Target, a response regulator receiver domain-containing protein from Alphaproteobacteria: MASDQKGDGALAKRVLLIEDEPNIIEALSFILSRAGYTVHTHEDGTTAMDKIRNQRPDMILLDVMLPGRSGFDILRDLRADPGTSDLPVMMLTARGQAKDRALAEALGADQFMTKPFANDEVCAQVRAMIGA

Starting antibody Fv: VH: QVQLVQSGAEVKKPGASVKVSCKASGYTINNHRINWMRQAPGQGLEWMGWIKTFGGKTTYADKFQGRVTFTLDTSISTAYMELSRLRSDDTAVYYCARGMRLDDEENYEKWGQGTLVTVSS VL: DVVMTQSPLSLPVTLGQPASISCRSSQSLVISEDTTSLHWYLQKPGQSPQLLIYLVSNRAWGVPDRFSGSGSGTDFTLKISRVEAEDVGVYYCMQNINMIMTFGQGTKLEIK

Predicted structure:
């Protein structure tokens, strides 16, 4: 029996975390790395699209509130670019109101998660979106 | 390498339904949206909507809302488009298409070969 | 909804000469300072459409540099500096703001 389902010899899935809060960056990088993902981080919303195109992640965790540029604006950009338009995106926010979820969905987000979040919840959602 | 292969041509009567399949190979369908378009003979392209591979969420163009349904069978990497209550002006070539993945080194977008659906009395 | 209007709808061109196709949108396609959601497709005779130009001016992989795109806001242009026989087909502009796709009517390019 081959255990191909766990990724023996397979490349780890790449997660790009676009977030400017150091404690959140450290926490998410730790829990997702321990779950077997390769985690890259980026804090500057104005250069996020360049990072996305160069790093070529399997998914993005995108904070809504970034200095200078909204995560919603970045989502619009990446959905307009054919090279990133299908990229899985989970939005992160301190606000969990239904209108924020509806806006995220209308702009093309695949998942929406409210801060604070449980480690198991984050890992479960990432696994559901891109697998292990 | 990446291919979208659609089901064969169909001839239908007004009032019937048609279901067109779009089978993906050369990639895992779980990271893409599948768009559906159609093109009536001698006419331009018309977007019908899309389905997300994660979660199965759909968006339908207003013109087709209530008559079209998109579905997925991820176990066989196949997307489906079903159009009901067919009319003669539904005669068209129907296309599925997917966008580029960031880890794909080939062409930017892939379109299926098209499926001619003819609706006639 | 966004309406895309192309002109001309029929474009006979002498081989080796330049060609120009206009596309106008009913509303601005600007998403951000660096992103305008306007793309061009070519459908060659008997084939499925293929992406030609994305985000106004970027050539898709494998597209010859005789193709160029320009424009801003609501007015866009596709240019072919020297038309070749393989360029025959129908050209479409397309916008996808909020992941809703709208195509222009198409411009049929023919060698006269």
């Amino acid at each position: 029996m081959a255990s191909d389902q766990k990724g023996d010899g397979a490349l780890a899935k790449r997660v790009l975390l676009i977030e400017d809060e150091p404690n959140i960056i450290e926490a998410l990088s730790f829990i997702l790395s321990r779950a077997g993902y390769t985690v890259h981080t980026h804090e500057d919303g104005t250069t996020a699209m360049d990072k996305i195109r160069n790093q070529r992640p399997d998914m993005i965790l995108l904070d809504v509130m970034l200095p200078g540029r909204s995560g919603f604006d970045i989502l619009r950009d990446l959905r307009a670019d054919p090279g990133t338009s299908d990229l899985p995106v989970m939005m992160l926010t301190a606000r969990g109101q239904a209108k924020d979820r509806a806006l995220a969905e209308a702009l093309g987000a695949d998942q929406f998660m409210t801060k604070p979040f449980a480690n198991d919840e984050v890992c479960a959602q990432v696994r559901a979106m891109i697998g292990a | 390498q990446v291919q979208l292969v659609q089901s064969g041509a169909e001839v239908k009567k007004p009032g019937a339904s048609v279901k067109v399949s779009c089978k993906a190979s050369g990639y895992t369908i779980n990271n893409h949206r599948i768009n559906w378009m159609r093109q009536a003979p001698g006419q331009g392209l018309e977007w019908m909507g899309w389905i997300k591979t994660f979660g199965g969420k759909t968006t339908y163009a207003d013109k087709f809302q209530g008559r079209v349904t998109f579905t997925l069978d991820t176990s066989i990497s196949t997307a489906y488009m079903e159009l009901s209550r067919l009319r003669s002006d539904d005669t068209a070539v129907y296309y599925c298409a997917r966008g580029m993945r960031l880890d794909d080194e080939e062409n930017y977008e892939k379109w299926g070969q098209g499926t001619l659906v003819t609706v006639s009395s | 909804d966004v309406v895309m209007t192309q002109s001309p709808l029929s474009l006979p061109v002498t081989l080796g000469q330049p060609a120009s196709i206009s596309c106008r949108s009913s509303q601005s396609l600007v998403i951000s300072e660096d992103t305008t959601s306007l793309h061009w497709y070519l459908q060659k005779p008997g084939q499925s459409p293929q992406l030609l130009i994305y985000l106004v001016s970027n050539r898709a992989w494998g597209v010859p540099d005789r193709f160029s795109g320009s424009g801003s806001g609501t007015d866009f242009t596709l240019k072919i500096s020297r038309v070749e026989a393989e360029d025959v087909g129908v050209y479409y502009c397309m916008q996808n703001i909020n992941m809703i796709m709208t195509f222009g009517q198409g411009t049929k390019l023919e060698i006269k």

The site spans target helices and loops. The light chain covers target Arg76 through Pro82, while the heavy chain meets Gly83 through Pro88 and reaches Asp110, Ala128 and Met129. Antibody residues are marked heavy or light and numbered sequentially along each chain; all others belong to the target. Every structure here is a model, and every verdict on binding is a prediction drawn from it. Each trial is compared with the baseline, the best design so far.

The first trial puts tyrosine in place of light Ser32, and predicted binding is much weaker. The serine hydrogen-bonds to target Asp77, whereas the variant cannot be placed reliably on the target. A bulky ring may not fit where the small hydroxyl sits.

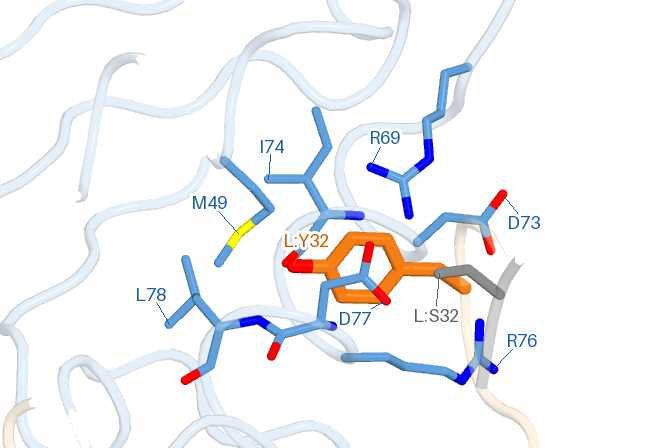
Tyrosine (orange) in place of light Ser32 (gray), overlaid on the earlier pose near target Asp73, Arg76 and Asp77 (blue). Each close-up shows one of several predicted models, with close polar atoms joined by dashes; only those that persist from model to model count as bonds in the text.

Tyrosine in place of light Thr35, also in CDR-L1, brings a large predicted loss. The threonine rests against target Asp77 and hydrogen-bonds to it. The variant yields no trustworthy complex, so crowding is again only an inference.

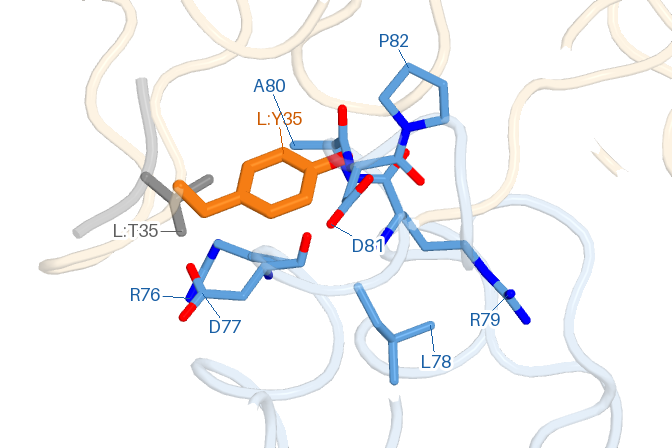
Tyrosine in place of light Thr35, overlaid on the earlier pose beside target Arg76 through Pro82.

With methionine in place of light Ser37, the design comes out far behind in the prediction. This CDR-L1 serine only grazes target Ala80, and the variant's position on the target is uncertain. A faint contact need not mean there is room for a longer side chain.

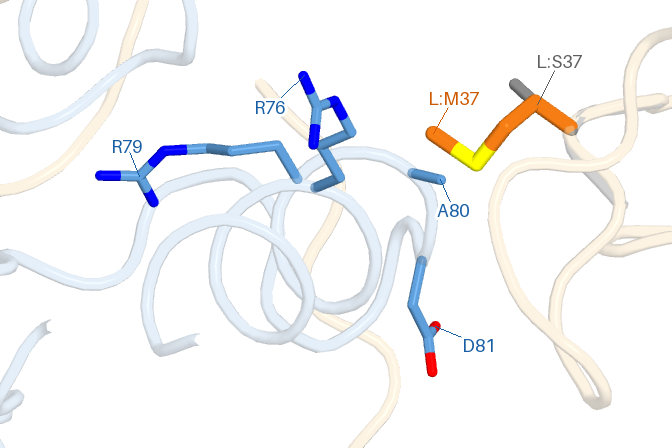
Methionine in place of light Ser37, overlaid on the earlier pose near target Arg79, Ala80 and Asp81.

Asparagine in place of heavy Leu102, in CDR-H3, gives a predicted gain and enters the baseline. The leucine lies against target Arg56, Thr84 and Leu87, while the asparagine merely brushes Asp58. Heavy Asp103 also loses its close approach to the like-charged Asp58. A polar residue may suit these charged surroundings, though the contacts leave the cause open.

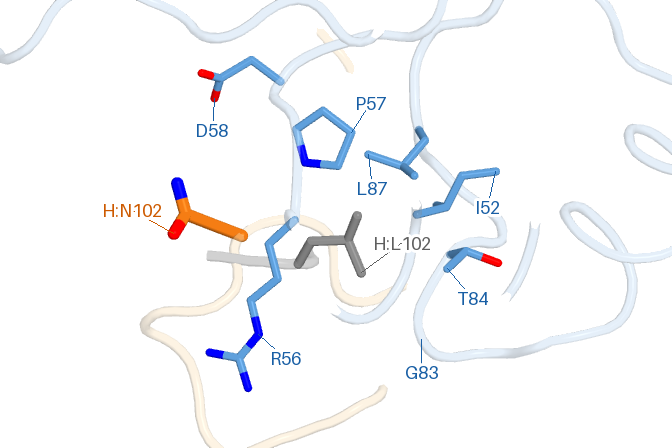
Asparagine in place of heavy Leu102, with target Arg56, Asp58, Thr84 and Leu87.

Leucine in place of light Asn96, in CDR-L3, makes predicted binding stronger and is carried forward. A hydrogen bond to the backbone of target Arg79 gives way to packing against Ala80 and Pro82, whose nonpolar surfaces plausibly suit leucine. Elsewhere, heavy Arg101 gains a salt bridge to Asp86, and light Ser37 a hydrogen bond to the Ala80 backbone. Against that, heavy Lys52 loses its bond to the Ala109 backbone, and light Leu55 its contact with Ala80.

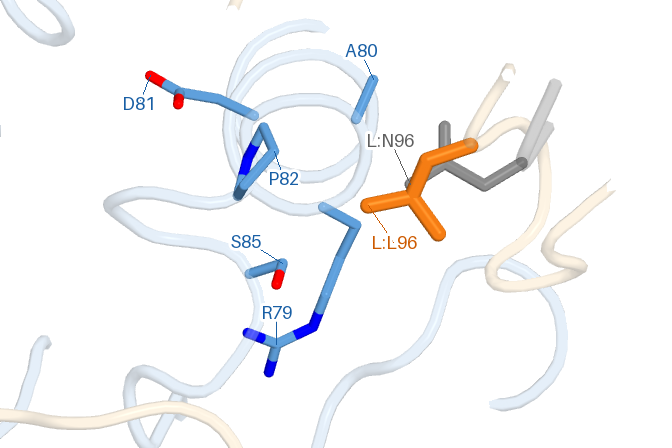
Leucine in place of light Asn96, with target Arg79, Ala80 and Pro82.

Tyrosine in place of heavy Phe54, in CDR-H2, comes out behind in the prediction. Both rings sit on target Ala128 and Met129, and tyrosine adds hydrogen bonds to Gln111 and Gln125. Heavy Arg33 gains a salt bridge to Asp110, while heavy Asn31 leaves Pro88. The added bonds do not explain a loss; perhaps they fail to repay the cost of removing water from polar groups.

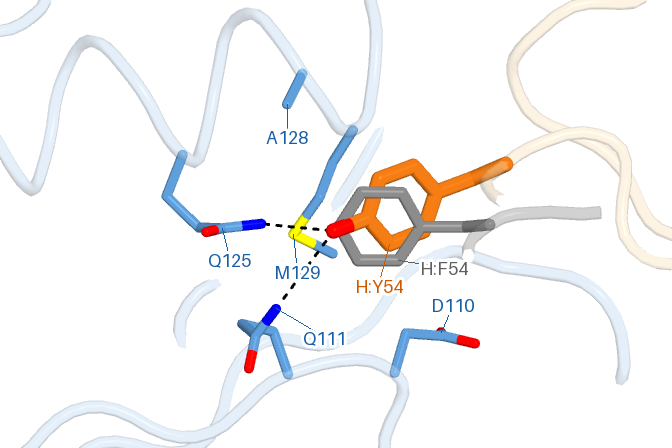
Tyrosine in place of heavy Phe54, with target Gln111, Gln125, Ala128 and Met129.

Glycine in place of heavy Arg101 produces a large predicted loss. This CDR-H3 arginine forms a salt bridge with target Asp86, hydrogen-bonds to its backbone, and lies against both Asp86 and Pro88. Glycine offers just a backbone hydrogen bond to Arg56. Neighboring contacts rearrange, with heavy His32 losing a bond to Asp86 and heavy Gly99 gaining one. Apparently nothing replaces the long, charged side chain, and glycine may also loosen the loop.

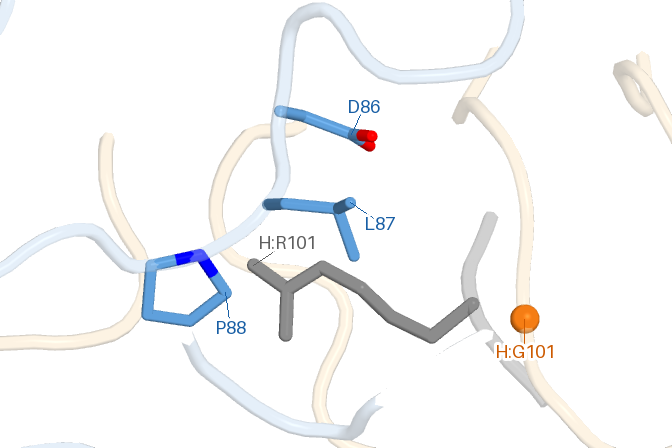
Glycine in place of heavy Arg101, with target Asp86, Leu87 and Pro88.

With alanine in place of light Thr35, predicted binding is weaker. In this baseline the threonine simply leans on target Asp77, as does alanine, so the local contacts explain little. Farther off, heavy His32, Arg33 and Arg101 lose hydrogen bonds to target Asp86, though heavy Gly99 gains one. Taken with the tyrosine trial, this suggests that threonine's size and shape suit the position.

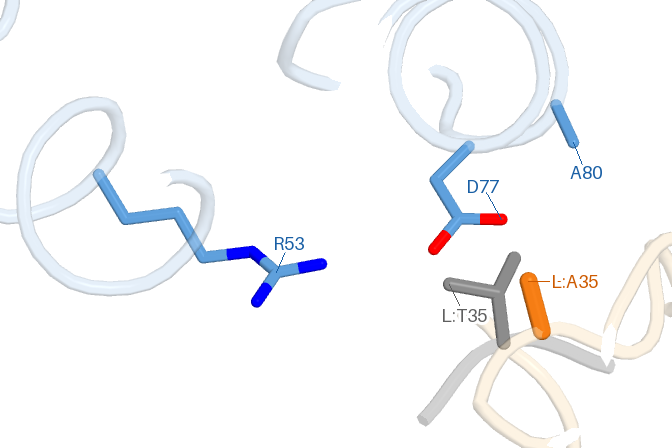
Alanine in place of light Thr35, with target Arg53, Asp77 and Ala80.

Valine in place of light Ile31 leaves predicted binding about level, and the baseline keeps isoleucine. Packing at this CDR-L1 position shifts from target Arg76 and Asp77 to Ala80, seemingly an even trade between similar branched side chains.

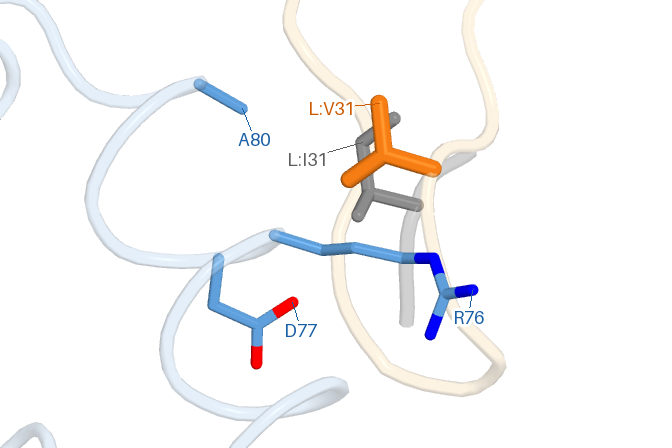
Valine in place of light Ile31, with target Arg76, Asp77 and Ala80.

Leucine in place of heavy Asn102 reverses the earlier mutation and gives a predicted loss. The asparagine skims target Arg14, Arg56, Pro57 and Asp58, and the leucine is only in glancing contact with Arg56 and Gly83. Asparagine is thus favored in both directions, although such faint contacts do not show why.

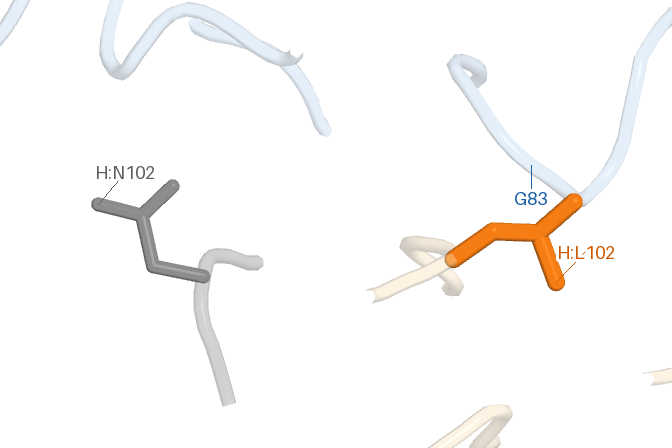
Leucine in place of heavy Asn102 near target Gly83, with the old binder overlaid on the new pose.

Histidine in place of heavy Asn31, in CDR-H1, falls behind in the prediction. The asparagine contacts target Pro88 and Met129; histidine lies against Met129 and Ile130 and hydrogen-bonds to the Met129 backbone. Heavy Lys52 regains its bond to Ala109, but heavy Arg101 loses its salt bridge and hydrogen bond to Asp86, along with its packing on Pro88. That disruption probably outweighs the new contacts.

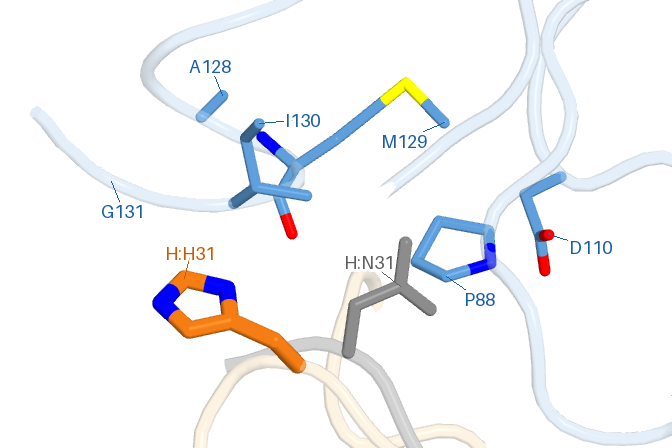
Histidine in place of heavy Asn31, with target Pro88, Met129 and Ile130.

Arginine in place of light Tyr54, a framework residue, comes out ahead in the prediction and joins the baseline. The tyrosine rests on target Pro82, whereas arginine forms a salt bridge with Asp81 and contacts Gly83. The new charge pair seems to outweigh repulsion from nearby Arg53. Other shifts may matter too: heavy Asn31 bonds to the Met129 backbone, heavy Tyr108 leaves Gly83, and light Asp34 settles against Met49, near the like-charged Asp50.

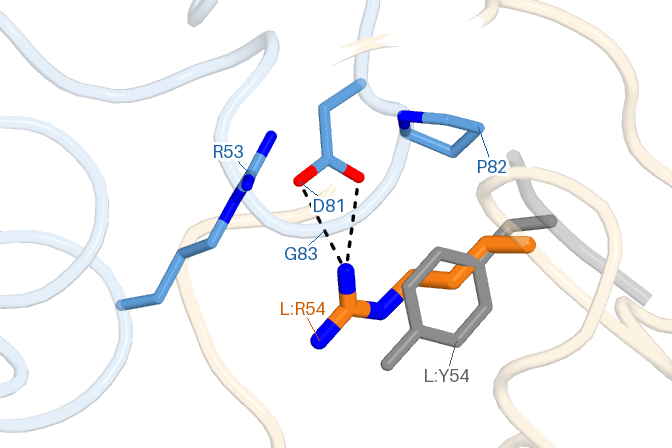
Arginine in place of light Tyr54, with target Arg53, Asp81, Pro82 and Gly83.

Tryptophan in place of light Leu55, in CDR-L2, makes predicted binding far weaker. The leucine sits against target Asp81, and no dependable arrangement emerges for the variant. The much larger indole may crowd this stretch.

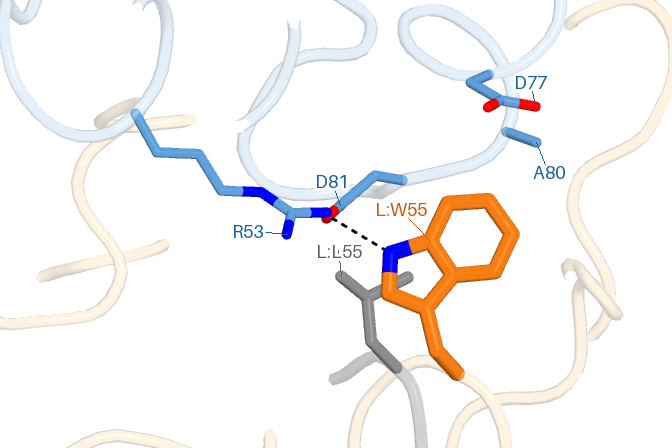
Tryptophan in place of light Leu55, with target Arg53, Asp77, Ala80 and Asp81.

Glutamate in place of light Asp34 leaves the prediction essentially unchanged, so aspartate stays. At this CDR-L1 position, either acid contacts target Met49, forms a salt bridge with Arg69, bonds through its own backbone to Arg53, and lies near the like-charged Asp50 and Asp77. The extra methylene appears to leave that balance intact.

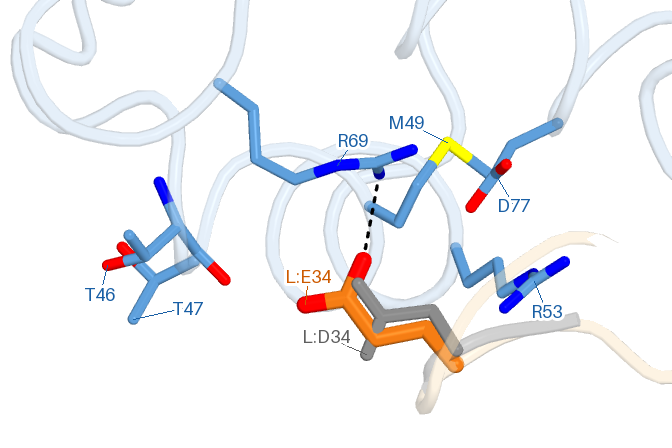
Glutamate in place of light Asp34, with target Met49, Arg53, Arg69 and Asp77.

The best design overall carries asparagine in place of heavy Leu102, leucine in place of light Asn96 and arginine in place of light Tyr54. Its predicted binding is far stronger than the starting design's, and its interface is modeled with confidence.

Final antibody Fv: VH: QVQLVQSGAEVKKPGASVKVSCKASGYTINNHRINWMRQAPGQGLEWMGWIKTFGGKTTYADKFQGRVTFTLDTSISTAYMELSRLRSDDTAVYYCARGMRNDDEENYEKWGQGTLVTVSS VL: DVVMTQSPLSLPVTLGQPASISCRSSQSLVISEDTTSLHWYLQKPGQSPQLLIRLVSNRAWGVPDRFSGSGSGTDFTLKISRVEAEDVGVYYCMQLINMIMTFGQGTKLEIK

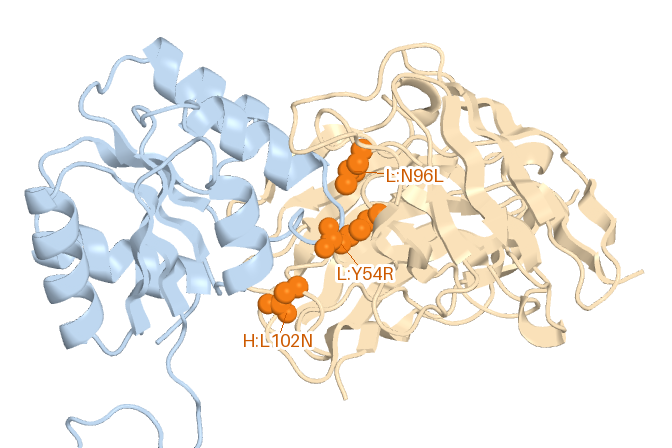
The whole final complex, with the target pale blue, the antibody pale orange and the side chains changed from the start as orange spheres.

For this target, the predictions favor nonpolar packing on Ala80 and Pro82, flanked by positive charges that meet the target's aspartates. Light Leu96 supplies packing, light Arg54 pairs with Asp81, and heavy Arg101 holds Asp86 and Pro88. Heavy Lys52 pairs with Asp110 in the model, though no trial tests it. Phenylalanine is preferred to tyrosine at heavy 54, against Ala128 and Met129, and asparagine is preferred to the alternatives tried at heavy 31 and 102.

Along target Asp77 and Ala80, the predictions favor the small hydroxyl side chains at light 32, 35 and 37. Light 31 tolerates isoleucine or valine, and light 34 either acid. They argue against bulky replacements at light 32, 35, 37 and 55, against trimming light Thr35 to alanine, and against new contacts made at the expense of the pairing between heavy Arg101 and target Asp86.